A minibinder against an Enterobacteriaceae tail fiber assembly protein

The binder covers a mostly helical surface on the tail fiber assembly protein from Enterobacteriaceae. Two helical stretches of the target contribute alanines and leucines to this face, with glutamates near the start of one and basic side chains along the other. The binder, 63 residues long, meets it with two helices joined by an aspartate-rich loop.

Target sequence: MLASYDGKTFTAPPESAKTPEEQAAENLAKAQSEYDHATAVSNELNEQIQDEDYDGTSEAAVREELSAWTNYRKELRAYLKAVDGSQPLPKEPQ

Starting binder sequence: SPAAKLAAILQSIATKIIKNIDDDDDADDNDDDDDDGESDDEIKKEITERTQKLIEAILAESS

The predicted pose of the binder on its target:
């Protein structure tokens, strides 16, 4: 018994049986995990600023990193609220 | 089944997103809101509807 399609796209790679919808669900799951991660990172950086203890870097470096993680978290929130998953995930800051 | 598993994951994510709207609703978020002025209730409803559509698509693919 061959799986029959409605004939829309036959050029899809026959790999691991992941549909676009399944890929979207996985992307949304990753985005949620990254949102939680970005929250933890941002909280740590805020603590460093409050304590004036920059963990071997500088105040300027910590503030720049916090800004990047805050923006990343905002992008993830928008990604999750759109419930689309077909688009690329936001890039994690370095 | 894999499809049912993904559907459960999506339901869990939607619940978390909706809770985050209430919790993260941004005592300190930007106030640049050019989203047609949608209320939180409309945003939550949209999330629920989009999540349900995606779940239905996943389940339809597995039938």
């Amino acid at each position: 018994m061959l799986a029959s399609y409605d004939g829309k796209t036959f050029t899809a790679p026959p790999e691991s049986a992941k549909t676009p919808e399944e890929q979207a669900a996985e992307n949304l799951a990753k985005a949620q995990s990254e949102y939680d991660h970005a929250t933890a990172v941002s909280n740590e950086l805020n603590e460093q600023i409050q304590d004036e203890d920059y963990d071997g870097t500088s105040e300027a470096a910590v503030r720049e990193e916090l800004s990047a993680w805050t923006n990343y978290r905002k992008e993830l929130r928008a990604y999750l609220k759109a419930v689309d998953g077909s688009q690329p995930l936001p890039k994690e800051p370095q | 089944s894999p499809a049912a598993k993904l559907a459960a994951i999506l339901q869990s994510i939607a619940t978390k997103i909706i809770k985050n709207i209430d919790d993260d609703d941004d005592a300190d978020d930007n106030d640049d809101d050019d989203d047609d002025g949608e209320s939180d209730d409309e945003i939550k409803k949209e999330i629920t509807e989009r999540t349900q559509k995606l779940i239905e698509a996943i389940l339809a693919e597995s039938s």

Nothing here is measured in a lab: the structures are predicted, and each effect is judged from how the prediction rates the interface. Each step makes one swap in the working design, meaning the best binder so far, and is compared with it.

1. K5E, early in the binder's first helix, leaves computed binding about where it was. The swap reverses a charge, but neither the lysine nor the glutamate keeps up a contact with the target, which probably explains the indifference. The starting sequence remains the working design.

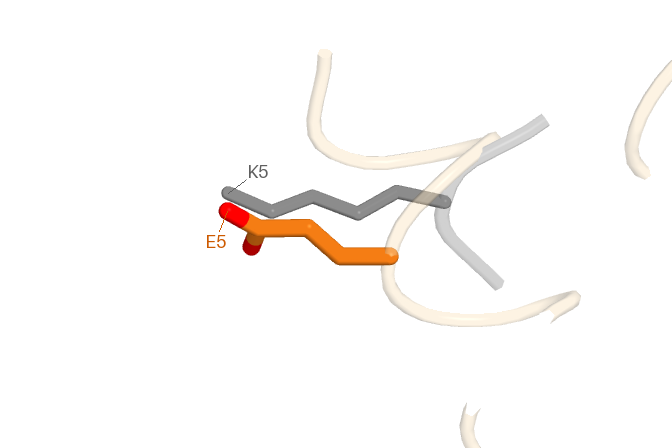
The K5E site, with the old side chain in gray and the new one in orange; target residues, blue in the close-ups, are too distant to be drawn here. Only one of the repeated predictions is pictured each time, with dashes for its possible hydrogen bonds; the discussion ignores those that don't recur across predictions.

2. N20Y, further along the first helix, makes no appreciable difference to predicted affinity. Binder Asn20 only grazes target Tyr35 and Arg77, whereas the tyrosine lies against target Gln32 and Tyr35 and hydrogen bonds to Gln32 and Asp36. That looks like a richer interface, and the contacts do not explain why it brings no gain. Asn20 stays.

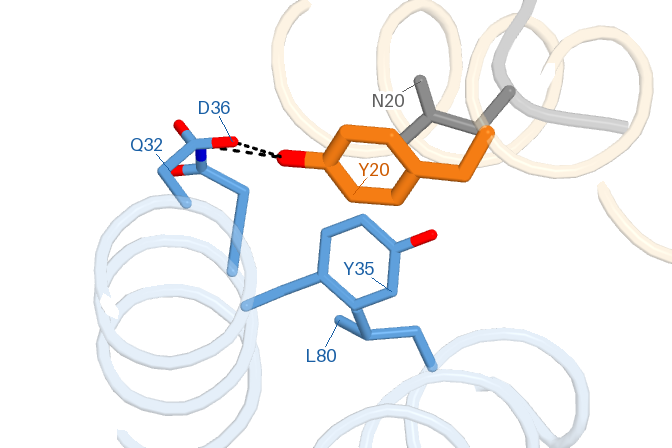
N20Y beside target Gln32, Tyr35, Asp36 and Leu80.

3. D29E, in the binder's loop, performs on a par with the working design in silico. The side chain grows by a methylene and keeps its charge, and neither version settles on the target. Elsewhere, binder Asn20 comes to rest against target Tyr35, to no evident benefit. The swap is dropped.

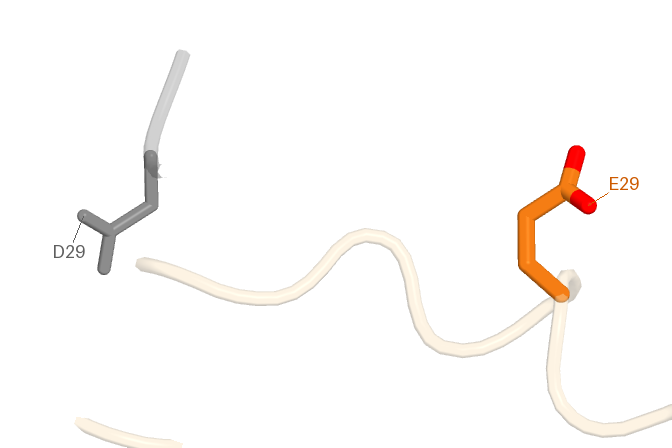
D29E, with the old binder laid onto the new pose and no target residue near enough to draw.

4. I17W, in the first helix, is expected to enhance affinity. The isoleucine sits against target Leu80 and Lys81. The tryptophan keeps both partners, reaches on to target Tyr35 and Arg77, and hydrogen bonds to Gln32, so that it spans both target helices. An indole plausibly suits this spot because its broad face can cover aromatic and aliphatic carbons while its NH serves a polar neighbor.

The surrounding contacts shift as well. Binder Leu6 picks up target Glu26 and binder Ile9 picks up target Ala29, while binder Ile13 leaves target Leu28 and Ala29 and binder Ile21 leaves target Lys81. Trp17 goes into the working design.

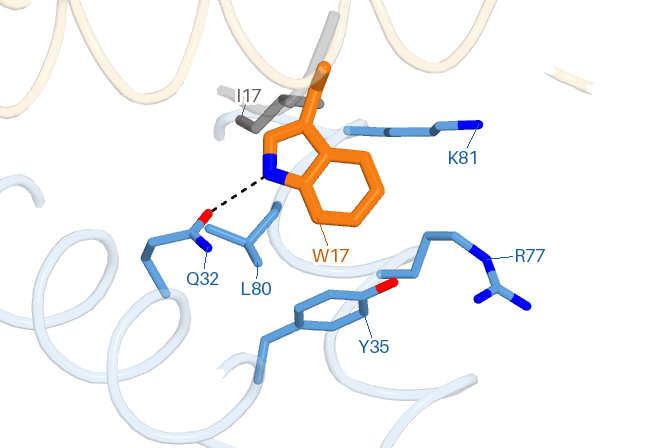
I17W among target Gln32, Tyr35, Arg77, Leu80 and Lys81.

5. With E46R, in the second helix, computed binding goes up. The glutamate has no lasting partner on the target, but the arginine hydrogen bonds to the backbone of target Lys81 and lies against Ala82. Its length and its ability to donate hydrogen bonds are the likely advantages, since a glutamate carboxylate has nothing to offer a backbone carbonyl. Binder Leu54 loses touch with target Ala24, apparently an affordable loss. The working design now carries I17W/E46R.

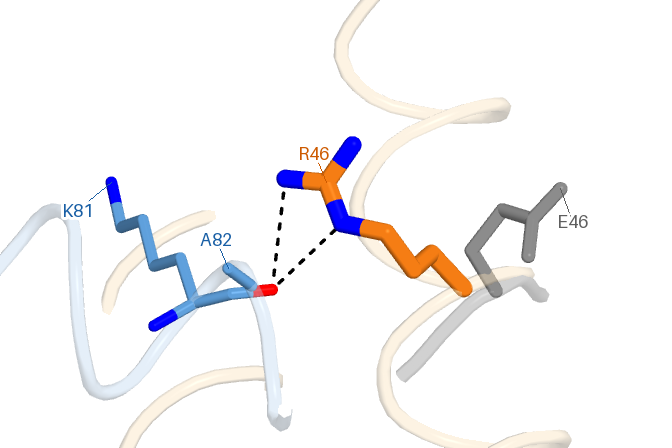
E46R next to target Lys81 and Ala82.

6. I13W, in the first helix, underperforms the working design in silico by a wide margin. Binder Ile13 by now rests on target Gln32. The tryptophan keeps that contact, adds a hydrogen bond to it, and extends to target Leu80 and Val83. Salt bridges also appear, from binder Lys16 to target Asp36 and from binder Asp26 to target Arg77.

However, binder Trp17 and Ile47 both come away from target Lys81, and binder Arg46 no longer lies against target Ala82. My reading is that a second bulky ring, one turn from Trp17, displaces contacts that matter more than the ones it makes. Ile13 is retained.

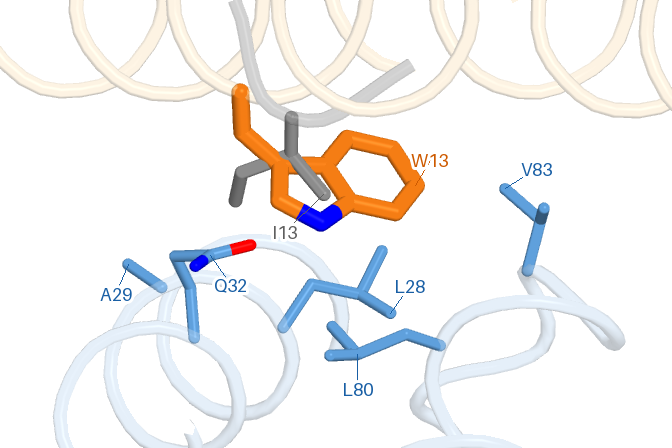
I13W with target Leu28, Ala29, Gln32, Leu80 and Val83.

7. P2R, at the start of the first helix, is expected to leave affinity much the same. The proline has no stable contact, while the arginine forms salt bridges with target Glu22 and Glu26 but also comes near the positive charge of target Lys18. Attraction and repulsion may offset each other, and salt bridges exposed to water are often worth little anyway. The swap is not carried forward.

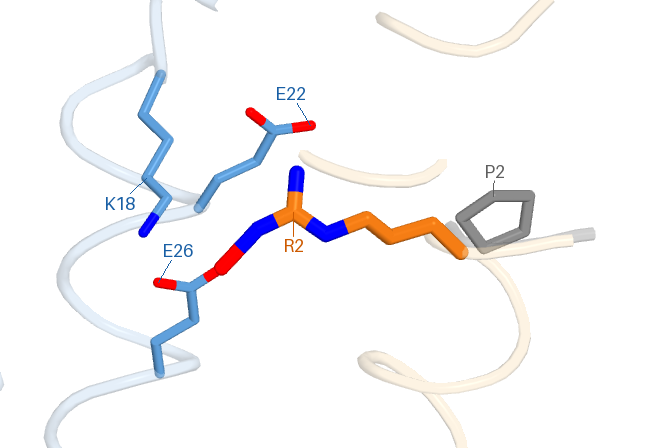
P2R near target Lys18, Glu22 and Glu26.

8. Computed binding holds level with L6I, in the first helix. The leucine sits against target Ala25, which the isoleucine, branched closer to the backbone, only brushes. Meanwhile binder Leu54 gains contact with target Ala24 and Ala25, so the second helix may be making up for what the first gives away. The working design keeps Leu6.

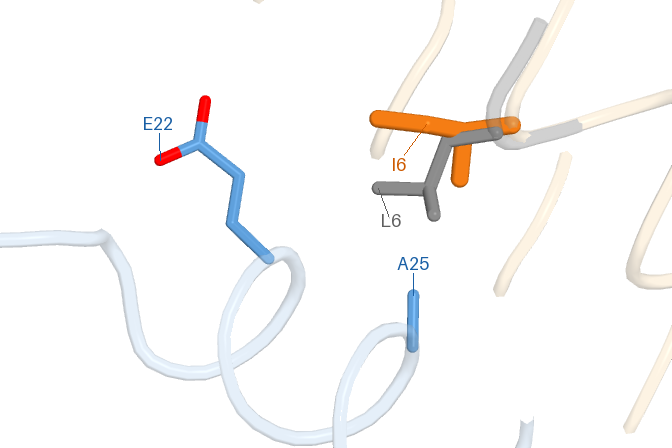
L6I opposite target Glu22 and Ala25.

9. N20D, in the first helix, comes out even in silico. In the working design, binder Asn20 just skims target Lys81, and the aspartate turns that into a salt bridge. Neither this charge pair nor the earlier tyrosine improves the prediction, which suggests that position 20 is within reach of the target but contributes little. The asparagine is kept.

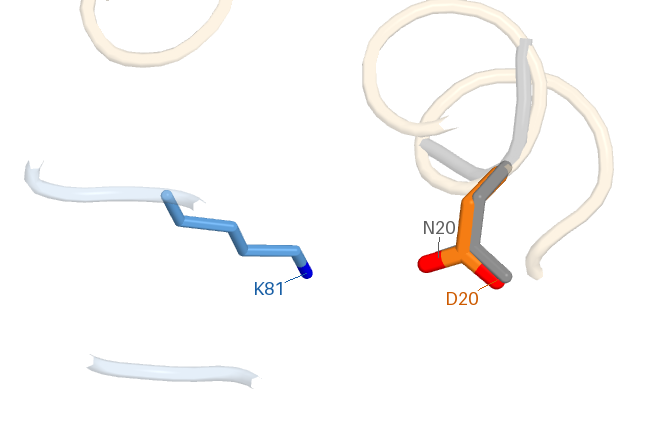
N20D alongside target Lys81.

10. With R50L, in the second helix, computed binding goes down sharply. Binder Arg50 hydrogen bonds to the backbone of target Ala82 and lies along Val83. With leucine there, the binder cannot be placed reliably on the target, so there are no new contacts worth interpreting. Leucine is shorter and its side chain cannot donate a hydrogen bond, and I infer that the arginine's hold on the end of this target helix helps fix the whole pose. Arg50 stays.

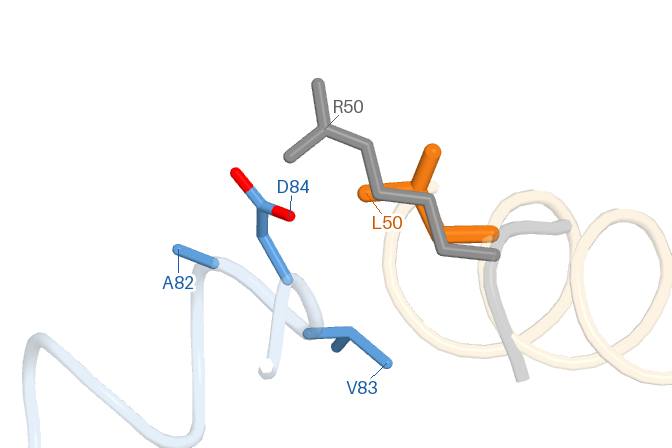
R50L with target Ala82, Val83 and Asp84.

11. E61D, near the end of the second helix, has no clear effect on predicted affinity. The glutamate touches target Thr19 and hydrogen bonds to it, but also sits close to the like charges of target Glu21 and Glu22. The shorter aspartate hardly reaches Thr19. That hydrogen bond therefore seems dispensable, though the swap offers no gain and is set aside.

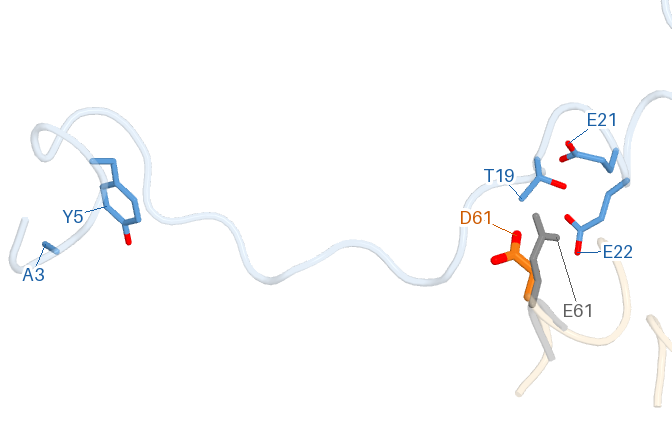
E61D with target Thr19, Glu21 and Glu22, along with Ala3 and Tyr5.

12. D31E, in the loop, neither outperforms nor underperforms the working design in silico. The aspartate has a glancing contact with target Lys74, and the glutamate finds no consistent partner. There is presumably little to lose in so faint an interaction. Asp31 remains.

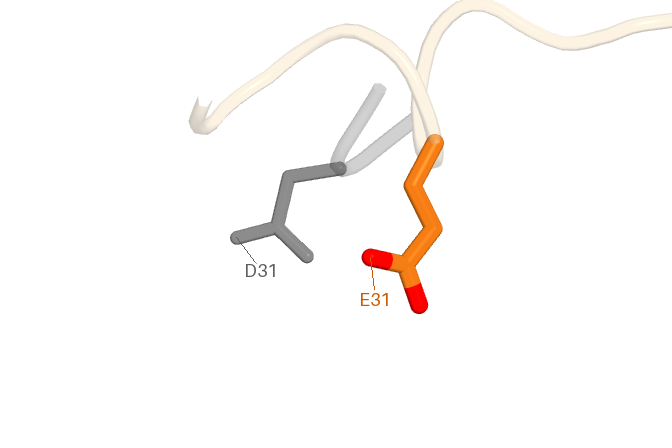
The D31E site, where no target residue lies close enough to be drawn.

13. E61R, near the end of the second helix, leaves computed binding essentially unchanged. The arginine still rests on target Thr19, without the hydrogen bond, and the like-charge pairing with target Glu21 and Glu22 is gone. One might expect a positive charge to profit from those acids, but no salt bridge forms. With glutamate, aspartate and arginine all faring alike, this position appears tolerant, and Glu61 stays.

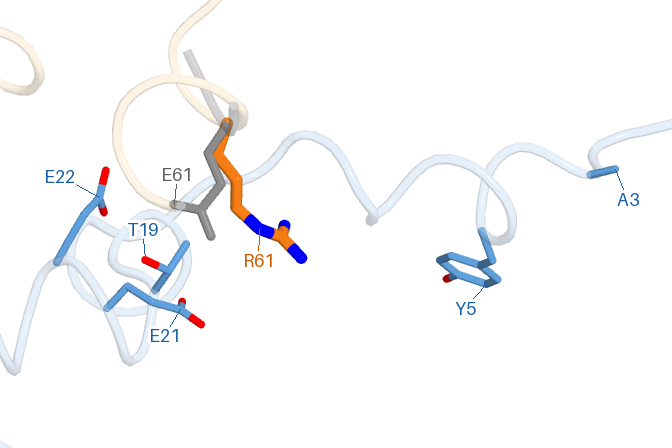
E61R in the vicinity of target Ala3, Tyr5, Thr19, Glu21 and Glu22.

14. Predicted affinity stays about the same with I9A, in the first helix. The isoleucine leans on target Ala29, and trimming it to alanine removes that contact. This small hydrophobic patch appears to carry little of the interface. The working design retains Ile9.

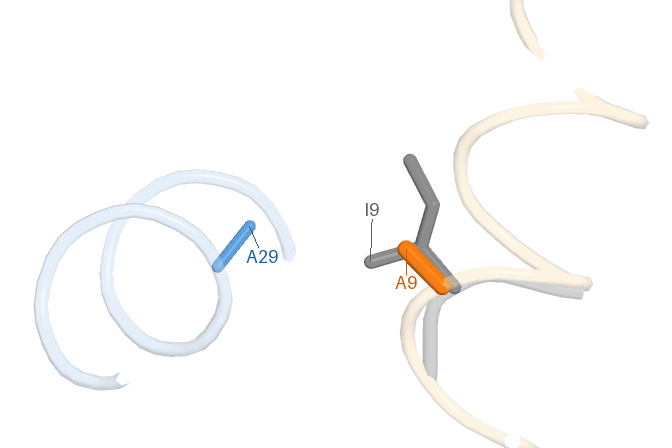
I9A across from target Ala29.

15. L54F, in the second helix, roughly matches the working design in silico. The leucine lies against target Glu21, and the phenylalanine spreads from there over target Ala24, Leu28, Val83 and Asp84. Binder Ile58 loses its contact with target Glu21, which may offset some of this, but the contacts do not fully account for the flat result. Leu54 is kept.

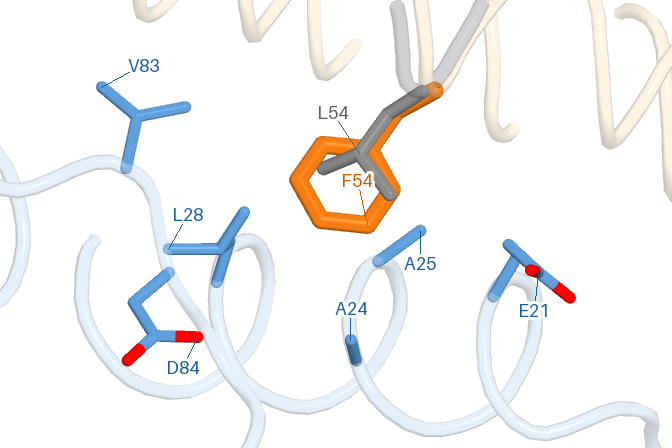
L54F amid target Glu21, Ala24, Ala25, Leu28, Val83 and Asp84.

16. D33P, in the loop, brings no real change in computed binding. The aspartate brushes target Lys74, and the proline brushes target Ala78 instead. Removing a charge and restricting the backbone probably count for little at a position so loosely engaged. The swap is not adopted.

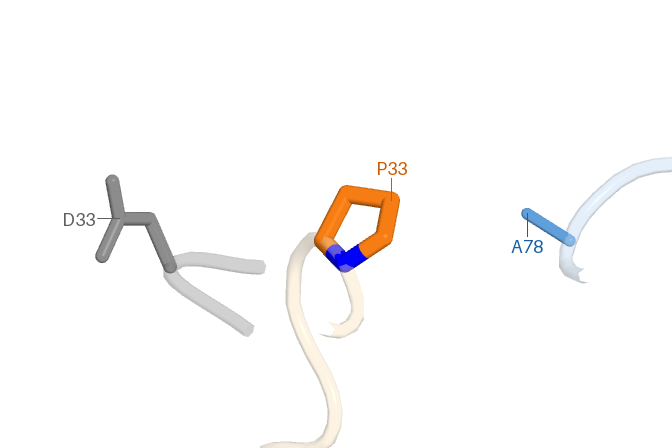
D33P near target Ala78, with the old binder laid onto the new pose.

The best design overall is the starting binder with I17W/E46R. It far outperforms the start in silico, and its interface is predicted with confidence.

Final binder sequence: SPAAKLAAILQSIATKWIKNIDDDDDADDNDDDDDDGESDDEIKKRITERTQKLIEAILAESS

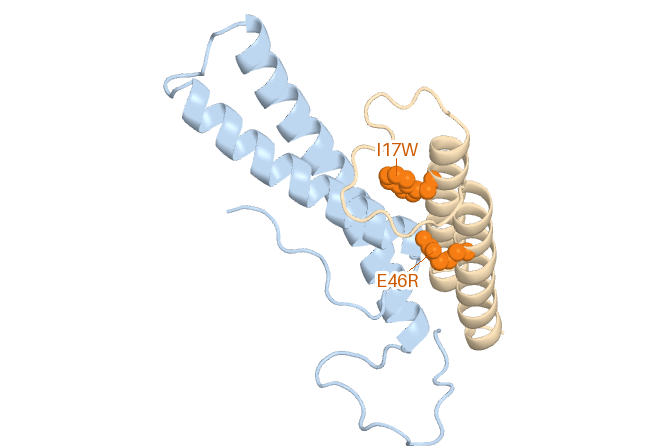
The whole final complex, with the target in pale blue, the binder in pale orange and the side chains changed by I17W/E46R as orange spheres.

The predictions favor a binder that holds the target's stretch from Leu80 to Val83, where a helix ends, using both of its own helices. At binder position 17 they prefer tryptophan to isoleucine, with a large ring that covers target Tyr35, Arg77, Leu80 and Lys81 and hydrogen bonds to Gln32. At binder positions 46 and 50 they favor arginine, a long hydrogen bond donor that reaches the target backbone at Lys81 and Ala82, respectively. Binder Ile47 adds aliphatic contact with target Lys81 and Val83, although no swap tests its importance.

The changes to avoid, by these predictions, are leucine in place of binder Arg50 and tryptophan at binder position 13, where the smaller isoleucine seems to leave room for the main contacts. The swaps tried in the acidic loop and near either end of the binder make little computed difference, as do extra contacts from positions 20 and 54. On this surface, a new contact alone is a poor guide to predicted affinity, and it is worth checking that the hold on target Lys81, Ala82 and Val83 survives any swap.